# A nanobody on the helical face of an ACB domain

The surface that this nanobody covered on its target, an ACB domain-containing protein, was largely helical. Exposed aromatic rings lay among several lysines, whose charged tips can form salt bridges and whose hydrocarbon stems can pack against nonpolar side chains. A loop bordered the patch.

Target sequence: MGLKEDFDKAAEEAKALPDNTSNDDKLSLYGLFKQATVGDNTTSRPGIFEPKGKAKWDAWDKEKGKSKEEAMQAYIDLVQSLKAKYGA

Starting nanobody: EVQLVESGGGVVQPGGSLRLSCAASGFTFVKYEMSWVRQAPGKGPEWVSWISEMGILIFYADSVKGRFTISRDNSKNTLYLQMNSLRPEDTALYYCARDDWLGYFNEFDYSSQGTLVTVSS

Here is the predicted structure of the unmutated complex.
């Protein structure tokens, strides 16, 4: 049972979170997922006229510096926390 | 080779519904954020909706919010767009695209044919 397998399981479990899961929580999951699967965000921040792209860029950039392994574990932990918070 | 094949378009009256599908092959579908884009006759492309790799985070253009629902089934390598309460201004060629890091569609690896949606009385 390895970290990657636990991460993949957590990613599947996150699909069961209810529709009322907050956008901030969804963005946190997104940012950690990108850090875990791609690594540090090295892209340019979108301009002020693209707020949806800005939000997801910021969520990913916030996790910069975490190793892929650290981000996988943080993602797993966040999914468990959100399952408890939202009853999933 | 990378392929995205759209289907489900057609002619529908205002207020009607259509469900578009986008079948993906030739790449690891779950690794890509995906978008729907449409192009009305005589106009430039308009981004419609975006969905993250696992489907947790979703964005819509204001013009379709509340009427359209994007979804994906990673086990079937398929992207969907459920379009409800269709209006004549939704008439366009609809195509799916792999979206890169920022939710823009300007780094597409290829072009697809799209599926035509016509909303008219």
């Amino acid at each position: 049972m390895g970290l990657k397998e636990d991460f993949d399981k957590a990613a599947e479990e996150a699909k069961a979170l209810p529709d009322n899961t907050s956008n901030d929580d969804k963005l946190s999951l997104y940012g950690l997922f990108k850090q875990a699967t791609v690594g540090d965000n090295t892209t340019s921040r979108p301009g002020i006229f693209e707020p949806k792209g800005k939000a997801k860029w910021d969520a990913w950039d916030k996790e910069k510096g975490k190793s892929k392994e650290e981000a996988m574990q943080a993602y797993i932990d966040l999914v468990q926390s959100l399952k408890a918070k939202y009853g999933a | 080779e990378v392929q995205l094949v759209e289907s489900g378009g057609g002619v529908v009256q205002p207020g009607g519904s259509l469900r578009l599908s986008c079948a993906a092959s030739g790449f690891t579908f779950v690794k890509y954020e995906m978008s729907w884009v449409r192009q009305a006759p005589g106009k430039g492309p308009e981004w419609v909706s975006w969905i993250s790799e696992m489907g947790i985070l979703i964005f819509y253009a204001d013009s379709v919010k509340g009427r359209f629902t994007i979804s994906r089934d990673n086990s079937k390598n398929t992207l969907y767009l459920q379009m409800n309460s269709l209006r004549p201004e939704d008439t366009a060629l609809y195509y799916c695209a792999r979206d890169d890091w920022l939710g823009y569609f300007n780094e597409f690896d290829y072009s697809s044919q799209g599926t035509l949606v016509t909303v008219s009385s």

All structures and binding changes described here were computed rather than measured. Residues are numbered sequentially along each chain, without an antibody numbering scheme. Every mutation was in the binder, and each mutant was compared with its parent, the best design up to that point.

## The aromatic patch and its lysines

The E33D variant was predicted to bind less tightly than its parent, the starting design. Binder E33 had packed against and hydrogen-bonded to target Y30 while forming salt bridges with target K34 and K56. The mutant could not be placed reliably. Aspartate keeps the charge but is one methylene shorter, perhaps too short to reach all three partners.

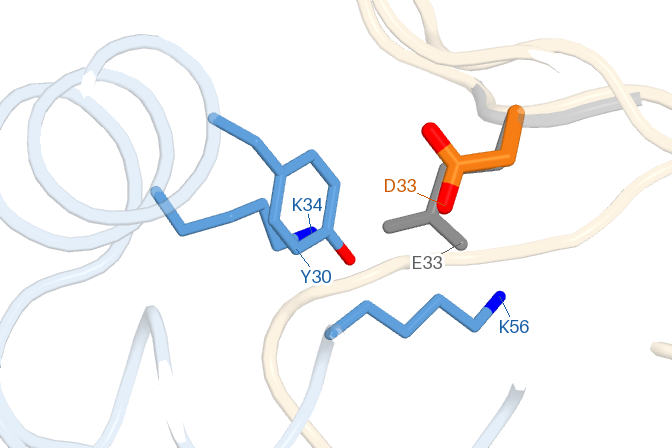
E33D overlaid on the parent's pose, with the old side chain gray, the new one orange, and target Y30, K34 and K56 blue. Throughout, dashed lines are the polar contacts of just the one model drawn; a bond that most other predictions lack is treated as absent in the text.

With M54W present, the binder's hold was expected to loosen. Binder M54 had rested against target A11, K15 and F33, and no dependable pose emerged with tryptophan. A rigid indole may have been too bulky for a site that accommodated a flexible chain.

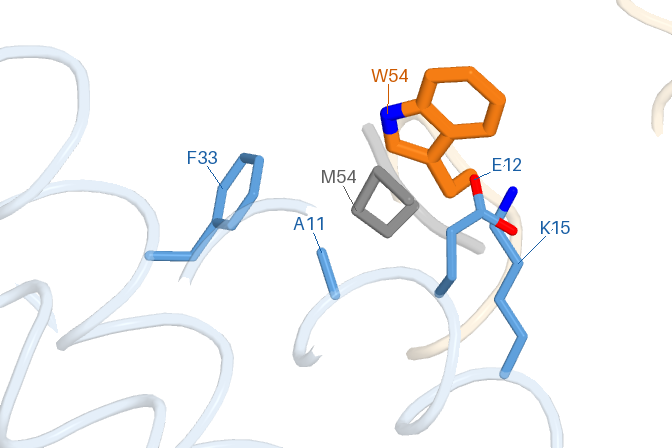
M54W beside target A11, E12, K15 and F33.

The predicted affinity conferred by M54H also trailed the parent's, and the mutant's placement was uncertain. Histidine is smaller than tryptophan, but its polar ring was probably another poor substitute for methionine's pliable, nonpolar surface.

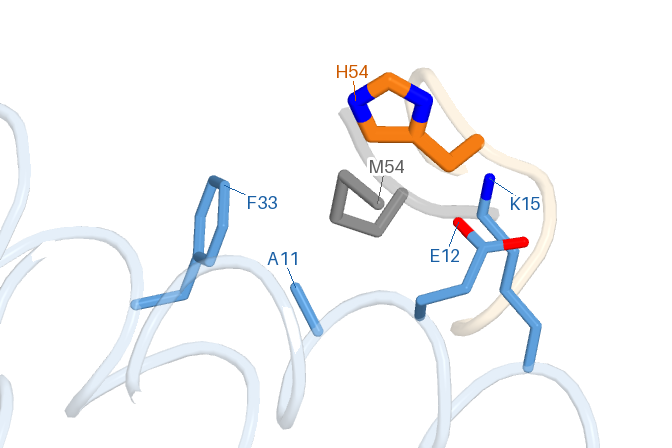
M54H beside target A11, E12, K15 and F33.

The E53R+M54I variant was modelled as a weaker binder than the parent. Binder E53 had packed against target F33 and formed a salt bridge with target K34, which arginine would be expected to repel. Isoleucine meanwhile put a branched chain in methionine's place. The complex was too uncertain to read, and the two effects could not be separated.

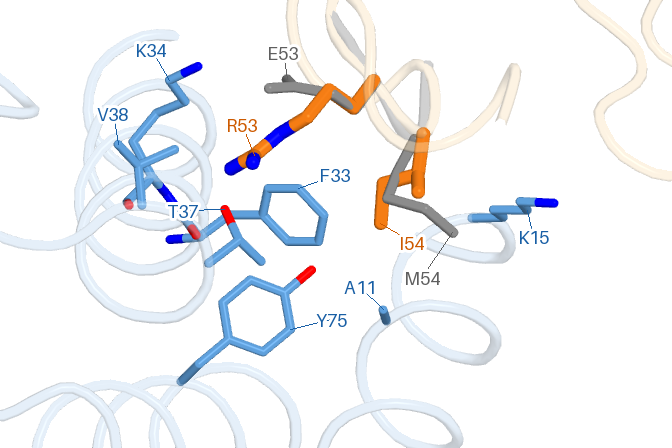
E53R+M54I overlaid on the parent's pose, near target A11, K15, F33 and K34.

## The third binding loop

With L102G in place, the hold was predicted to tighten, and this mutant became the parent. Binder L102 had touched target T43, whereas glycine made no persistent contact. The contacts alone did not explain the gain. Removing the side chain, or freeing the backbone, may have let the binder's loop settle more comfortably.

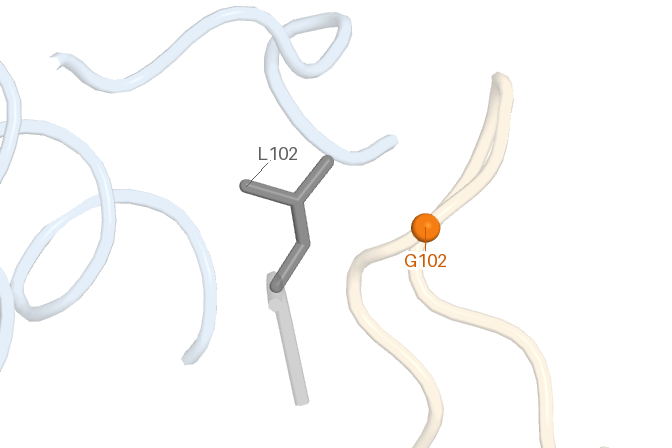
L102G, with the earlier binder overlaid on the new pose and no target residue near enough to draw.

## Across the target's helices

The computed affinity of E53M fell below that of the new parent. Methionine still packed against target F33 and also lay against target K34, but the salt bridge to that lysine was gone. Nonpolar contact apparently could not replace the charge pair.

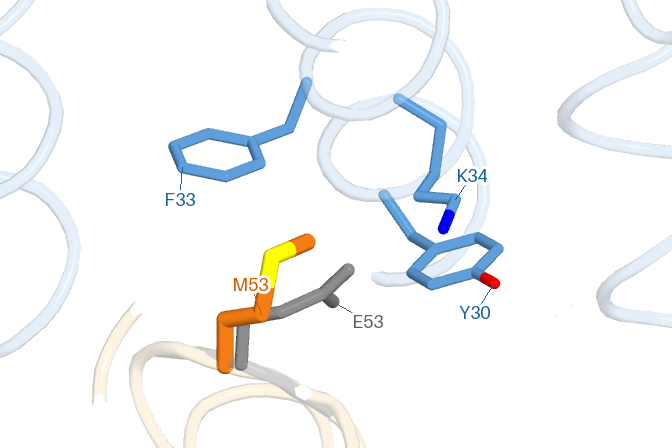
E53M beside target Y30, F33 and K34.

The S52F+F59Y variant was predicted to bind far less tightly than the parent. Binder S52 had sat against target Y30, and binder F59 against target K52, but the mutant had no trustworthy pose. A phenyl ring in serine's small space could have caused crowding, although the added hydroxyl at position 59 might also have contributed.

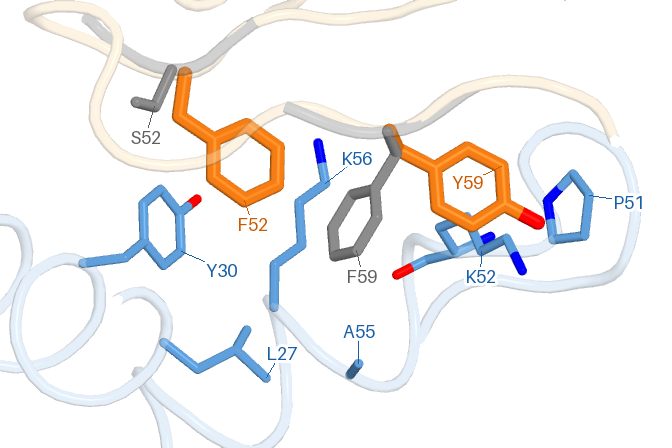
S52F+F59Y overlaid on the parent's pose, near target L27, Y30, K52 and K56.

Given L57I+Y104F, the hold was expected to loosen sharply. Binder L57 had spanned target K26, L27 and Y30, while binder Y104 had no stable target contact in this parent. The mutant's position was unresolved. Moving the branch at position 57 closer to the backbone may have spoiled the fit, but neither mutation was tested alone.

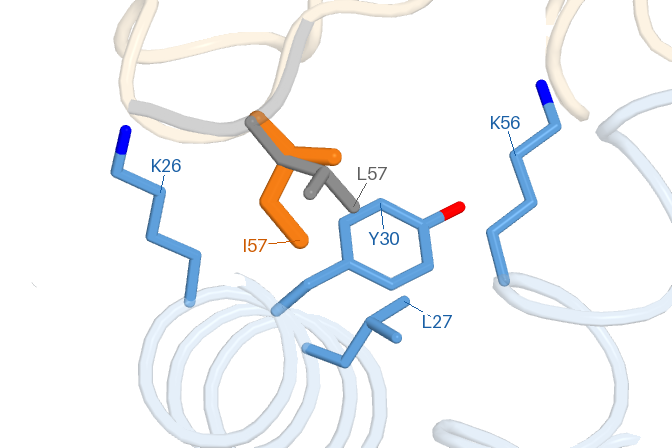
L57I overlaid on the parent's pose, near target K26, L27, Y30 and K56.

The modelled affinity of F59K lagged far behind the parent's, and no reliable complex was obtained. The mutation replaced a ring that had packed against target K52 with a positive charge, plausibly both removing packing and adding repulsion.

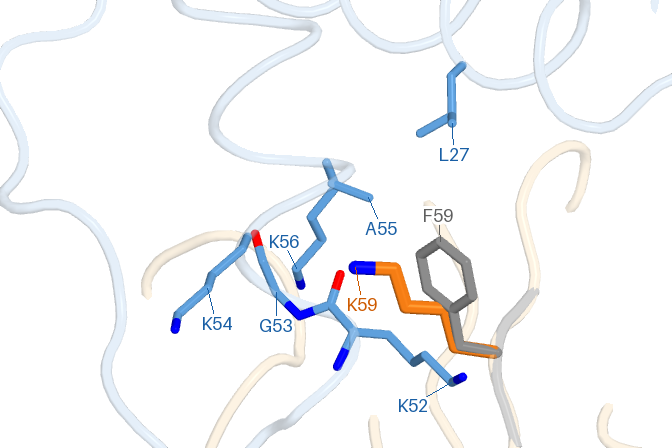
F59K overlaid on the parent's pose, near target K52, K54 and K56.

## The helix end and the central contacts

The I58K+W101Y variant was predicted to bind more tightly than the parent, and both mutations were carried forward. Binder position 58 made no lasting target contact before or after. Binder W101 had lain against target T43, K56 and W60, whereas Y101 met target K34 and V38 in a shifted pose. The smaller ring may have suited this edge better, but the gain could be assigned only to the pair.

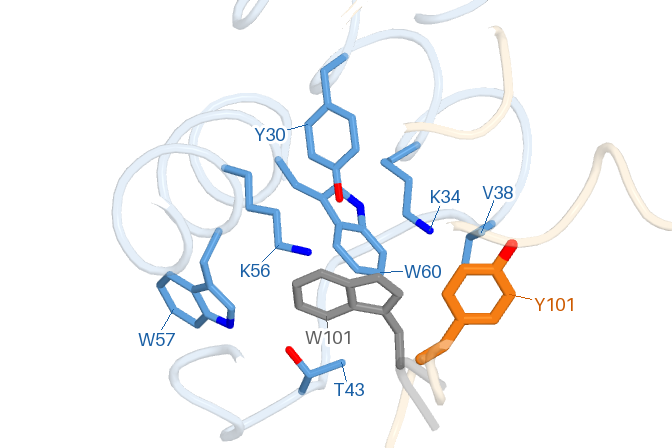
W101Y among target K34, V38, T43, K56 and W60.

With S35Y+F59H present, the predicted hold weakened greatly. Binder F59 had by now been packing against both target K52 and K56, while binder S35 had no regular partner on the target. The mutant could not be positioned with confidence. Histidine may have covered the lysine stems poorly, or the large tyrosine may have disturbed the nanobody's own packing.

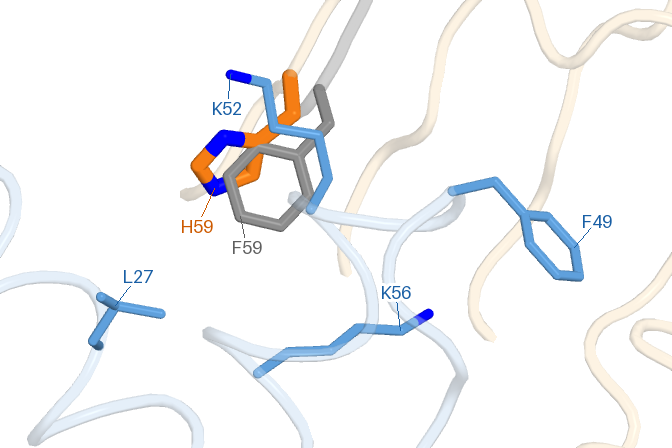
F59H beside target L27, F49, K52 and K56.

The computed affinity conferred by E33P fell far short of the parent's, with no credible pose. Proline could supply neither glutamate's hydrogen bond to target Y30 nor its salt bridges to target K34 and K56, and it may have strained the backbone. Together with E33D, this suggested that both charge and reach mattered.

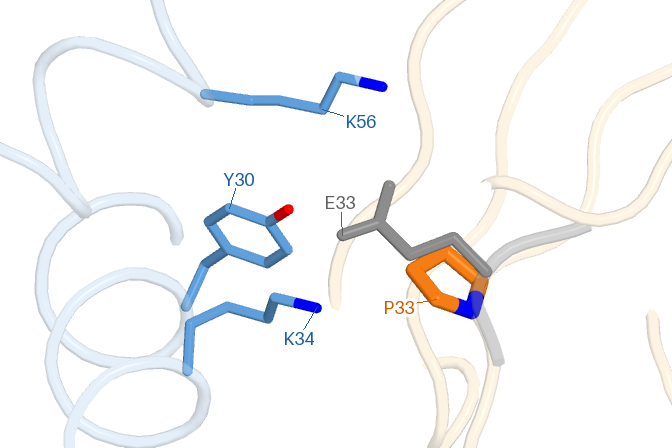
E33P beside target Y30, K34 and K56.

The M54I variant, this time without an accompanying mutation, was predicted to bind less tightly than the parent. Isoleucine kept the contact with target F33 but lost those with A11 and K15. Elsewhere, a salt bridge between binder D99 and target K56 disappeared. As with the two ring substitutions, the site seemed to prefer a long, unbranched chain.

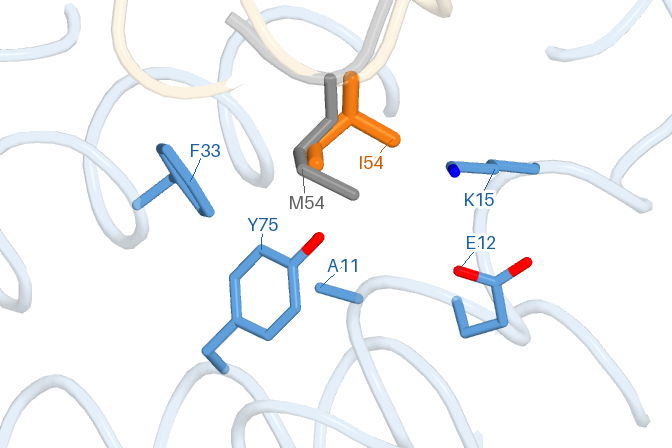
M54I beside target A11, K15, F33 and Y75.

With W50S+L57Y, the hold was expected to become much looser. Binder W50 had covered target Y30 and K56, and binder L57 had met the same tyrosine along with target K26 and L27. The mutant's binding geometry was uncertain. One neighbour of target Y30 had shrunk while another had grown, and either change could have disrupted the packing.

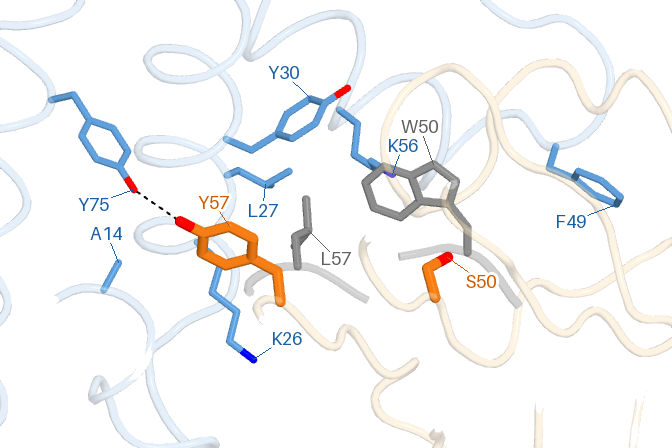
W50S+L57Y near target K26, L27, Y30 and K56.

## The target's loop and the adjoining helices

The predicted affinity of D100S+F105Y roughly equalled that of the parent, which was retained. Neither aspartate nor serine at binder position 100 engaged the target steadily. The ring at binder position 105 exchanged a contact with target P46 for one with E50, with no evident net benefit from the pair.

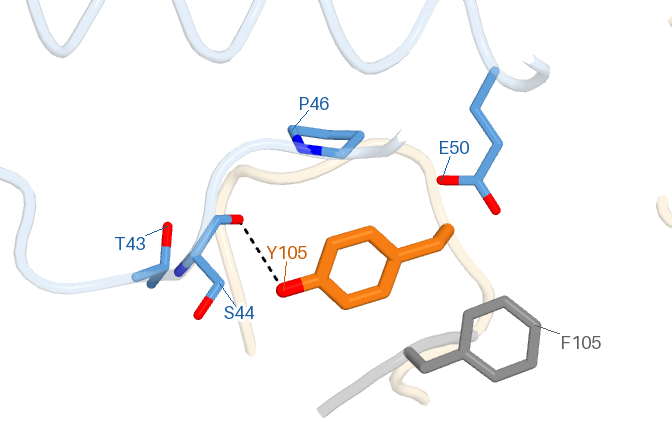
F105Y near target T43, S44, P46 and E50, with the earlier binder overlaid on the new pose.

The W50Q+N106M variant was modelled as binding far less tightly than the parent and could not be placed reliably. Binder N106 had made no consistent target contact, so removal of the indole from target Y30 and K56 seemed the likelier cause. Position 50, however, was never mutated alone.

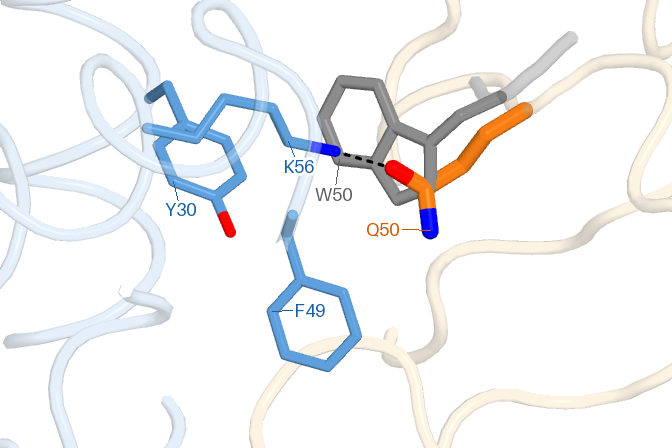
W50Q beside target Y30, F49 and K56.

With N106F present, the hold was predicted to stay about the same, and the parent was kept. Phenylalanine reached target E50, where asparagine had lacked a stable partner. An extra contact at this rim apparently counted for little.

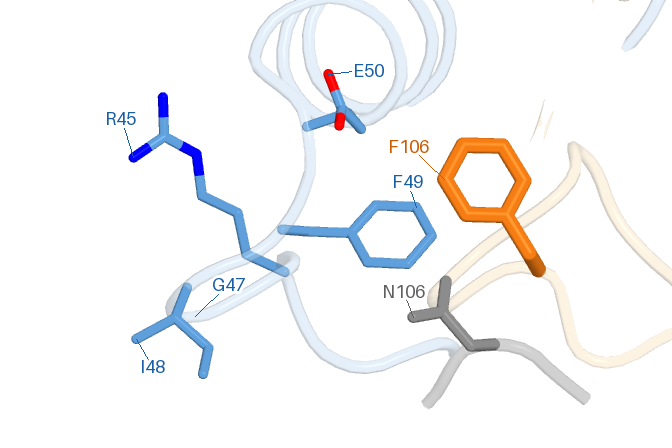
N106F beside the target loop from R45 to E50.

The computed affinity conferred by D100A exceeded the parent's, and the mutation was carried forward. Neither side chain made steady contact with the target, but the neighbouring residues adjusted. Binder Y101 gained a hydrogen bond to the backbone of target T37, and binder F105 gained packing against target E50, while binder D99 lost its salt bridge to target K56. The benefit was probably indirect, arising from the shape of the binder's loop.

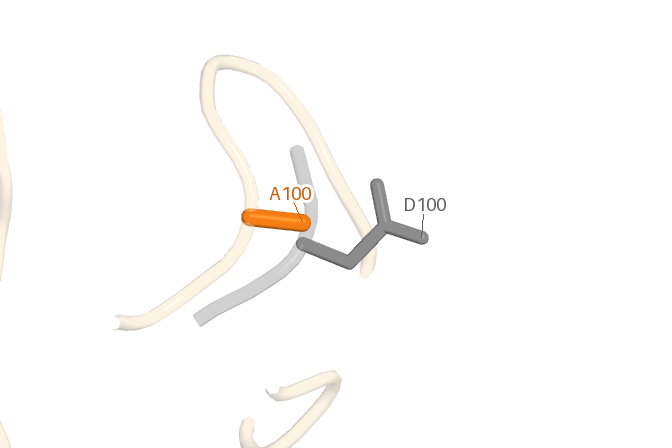
D100A, with no target residue near enough to draw.

The G102F variant was predicted to bind less tightly than this parent. Glycine had only grazed target K34, V38, T43 and W60, whereas phenylalanine packed against V38 and T43. Both contacts gained with D100A were lost, however. Like leucine before it, a large side chain here may have kept the rest of the loop from seating well.

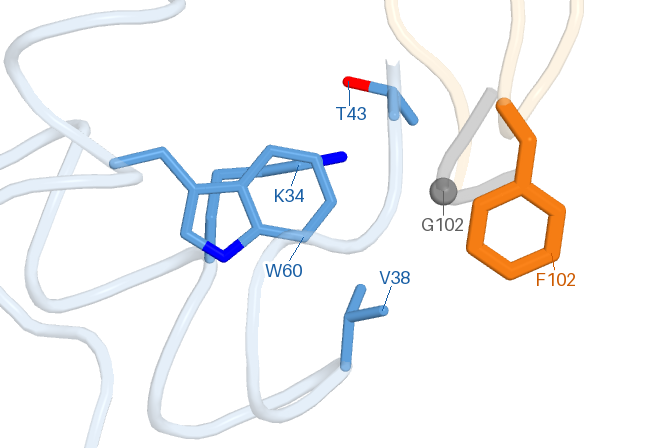
G102F among target K34, V38, T43 and W60.

## The interface as a whole

The best design of the series carried I58K+D100A+W101Y+L102G. It was predicted to bind far more tightly than the starting nanobody, and its interface was modelled with confidence.

Final sequence: EVQLVESGGGVVQPGGSLRLSCAASGFTFVKYEMSWVRQAPGKGPEWVSWISEMGILKFYADSVKGRFTISRDNSKNTLYLQMNSLRPEDTALYYCARDAYGGYFNEFDYSSQGTLVTVSS

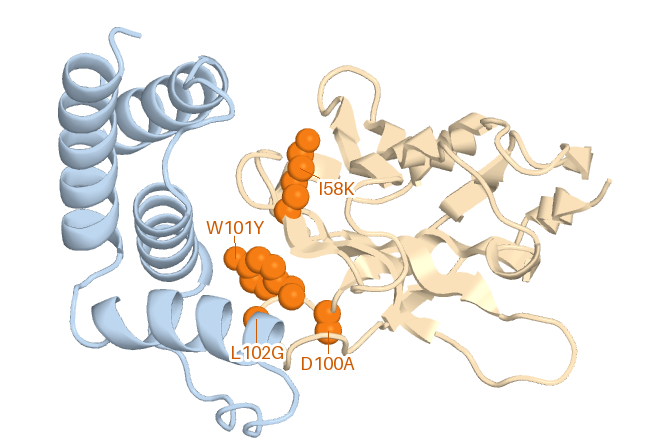
The final complex, with the target pale blue, the binder pale orange, and the side chains that differ from the start as orange spheres.

The predictions favored a binder that enclosed target Y30 and answered the nearby lysines with both charge and packing. On the binder, that meant glutamate at position 33 for target Y30, K34 and K56, glutamate at 53 for target K34, and flexible methionine at 54 for target A11, K15 and F33. Phenylalanine at binder position 59 suited target K52 and K56. Binder W50, S52 and L57 completed the packing around the tyrosine and appeared worth keeping, although they were changed only in double mutants.

In the binder's third binding loop, the predictions favored small residues, alanine at 100 and glycine at 102, flanking a tyrosine that had arrived together with I58K and that reached target T37 and V38. Binder positions 105 and 106 tolerated the aromatic substitutions tried, without clear benefit. The changes to avoid were shortening or removing the central acidic side chains, putting rings or branches at 54, placing a positive charge at 59, and adding bulk at 102, even where that bulk made contacts of its own.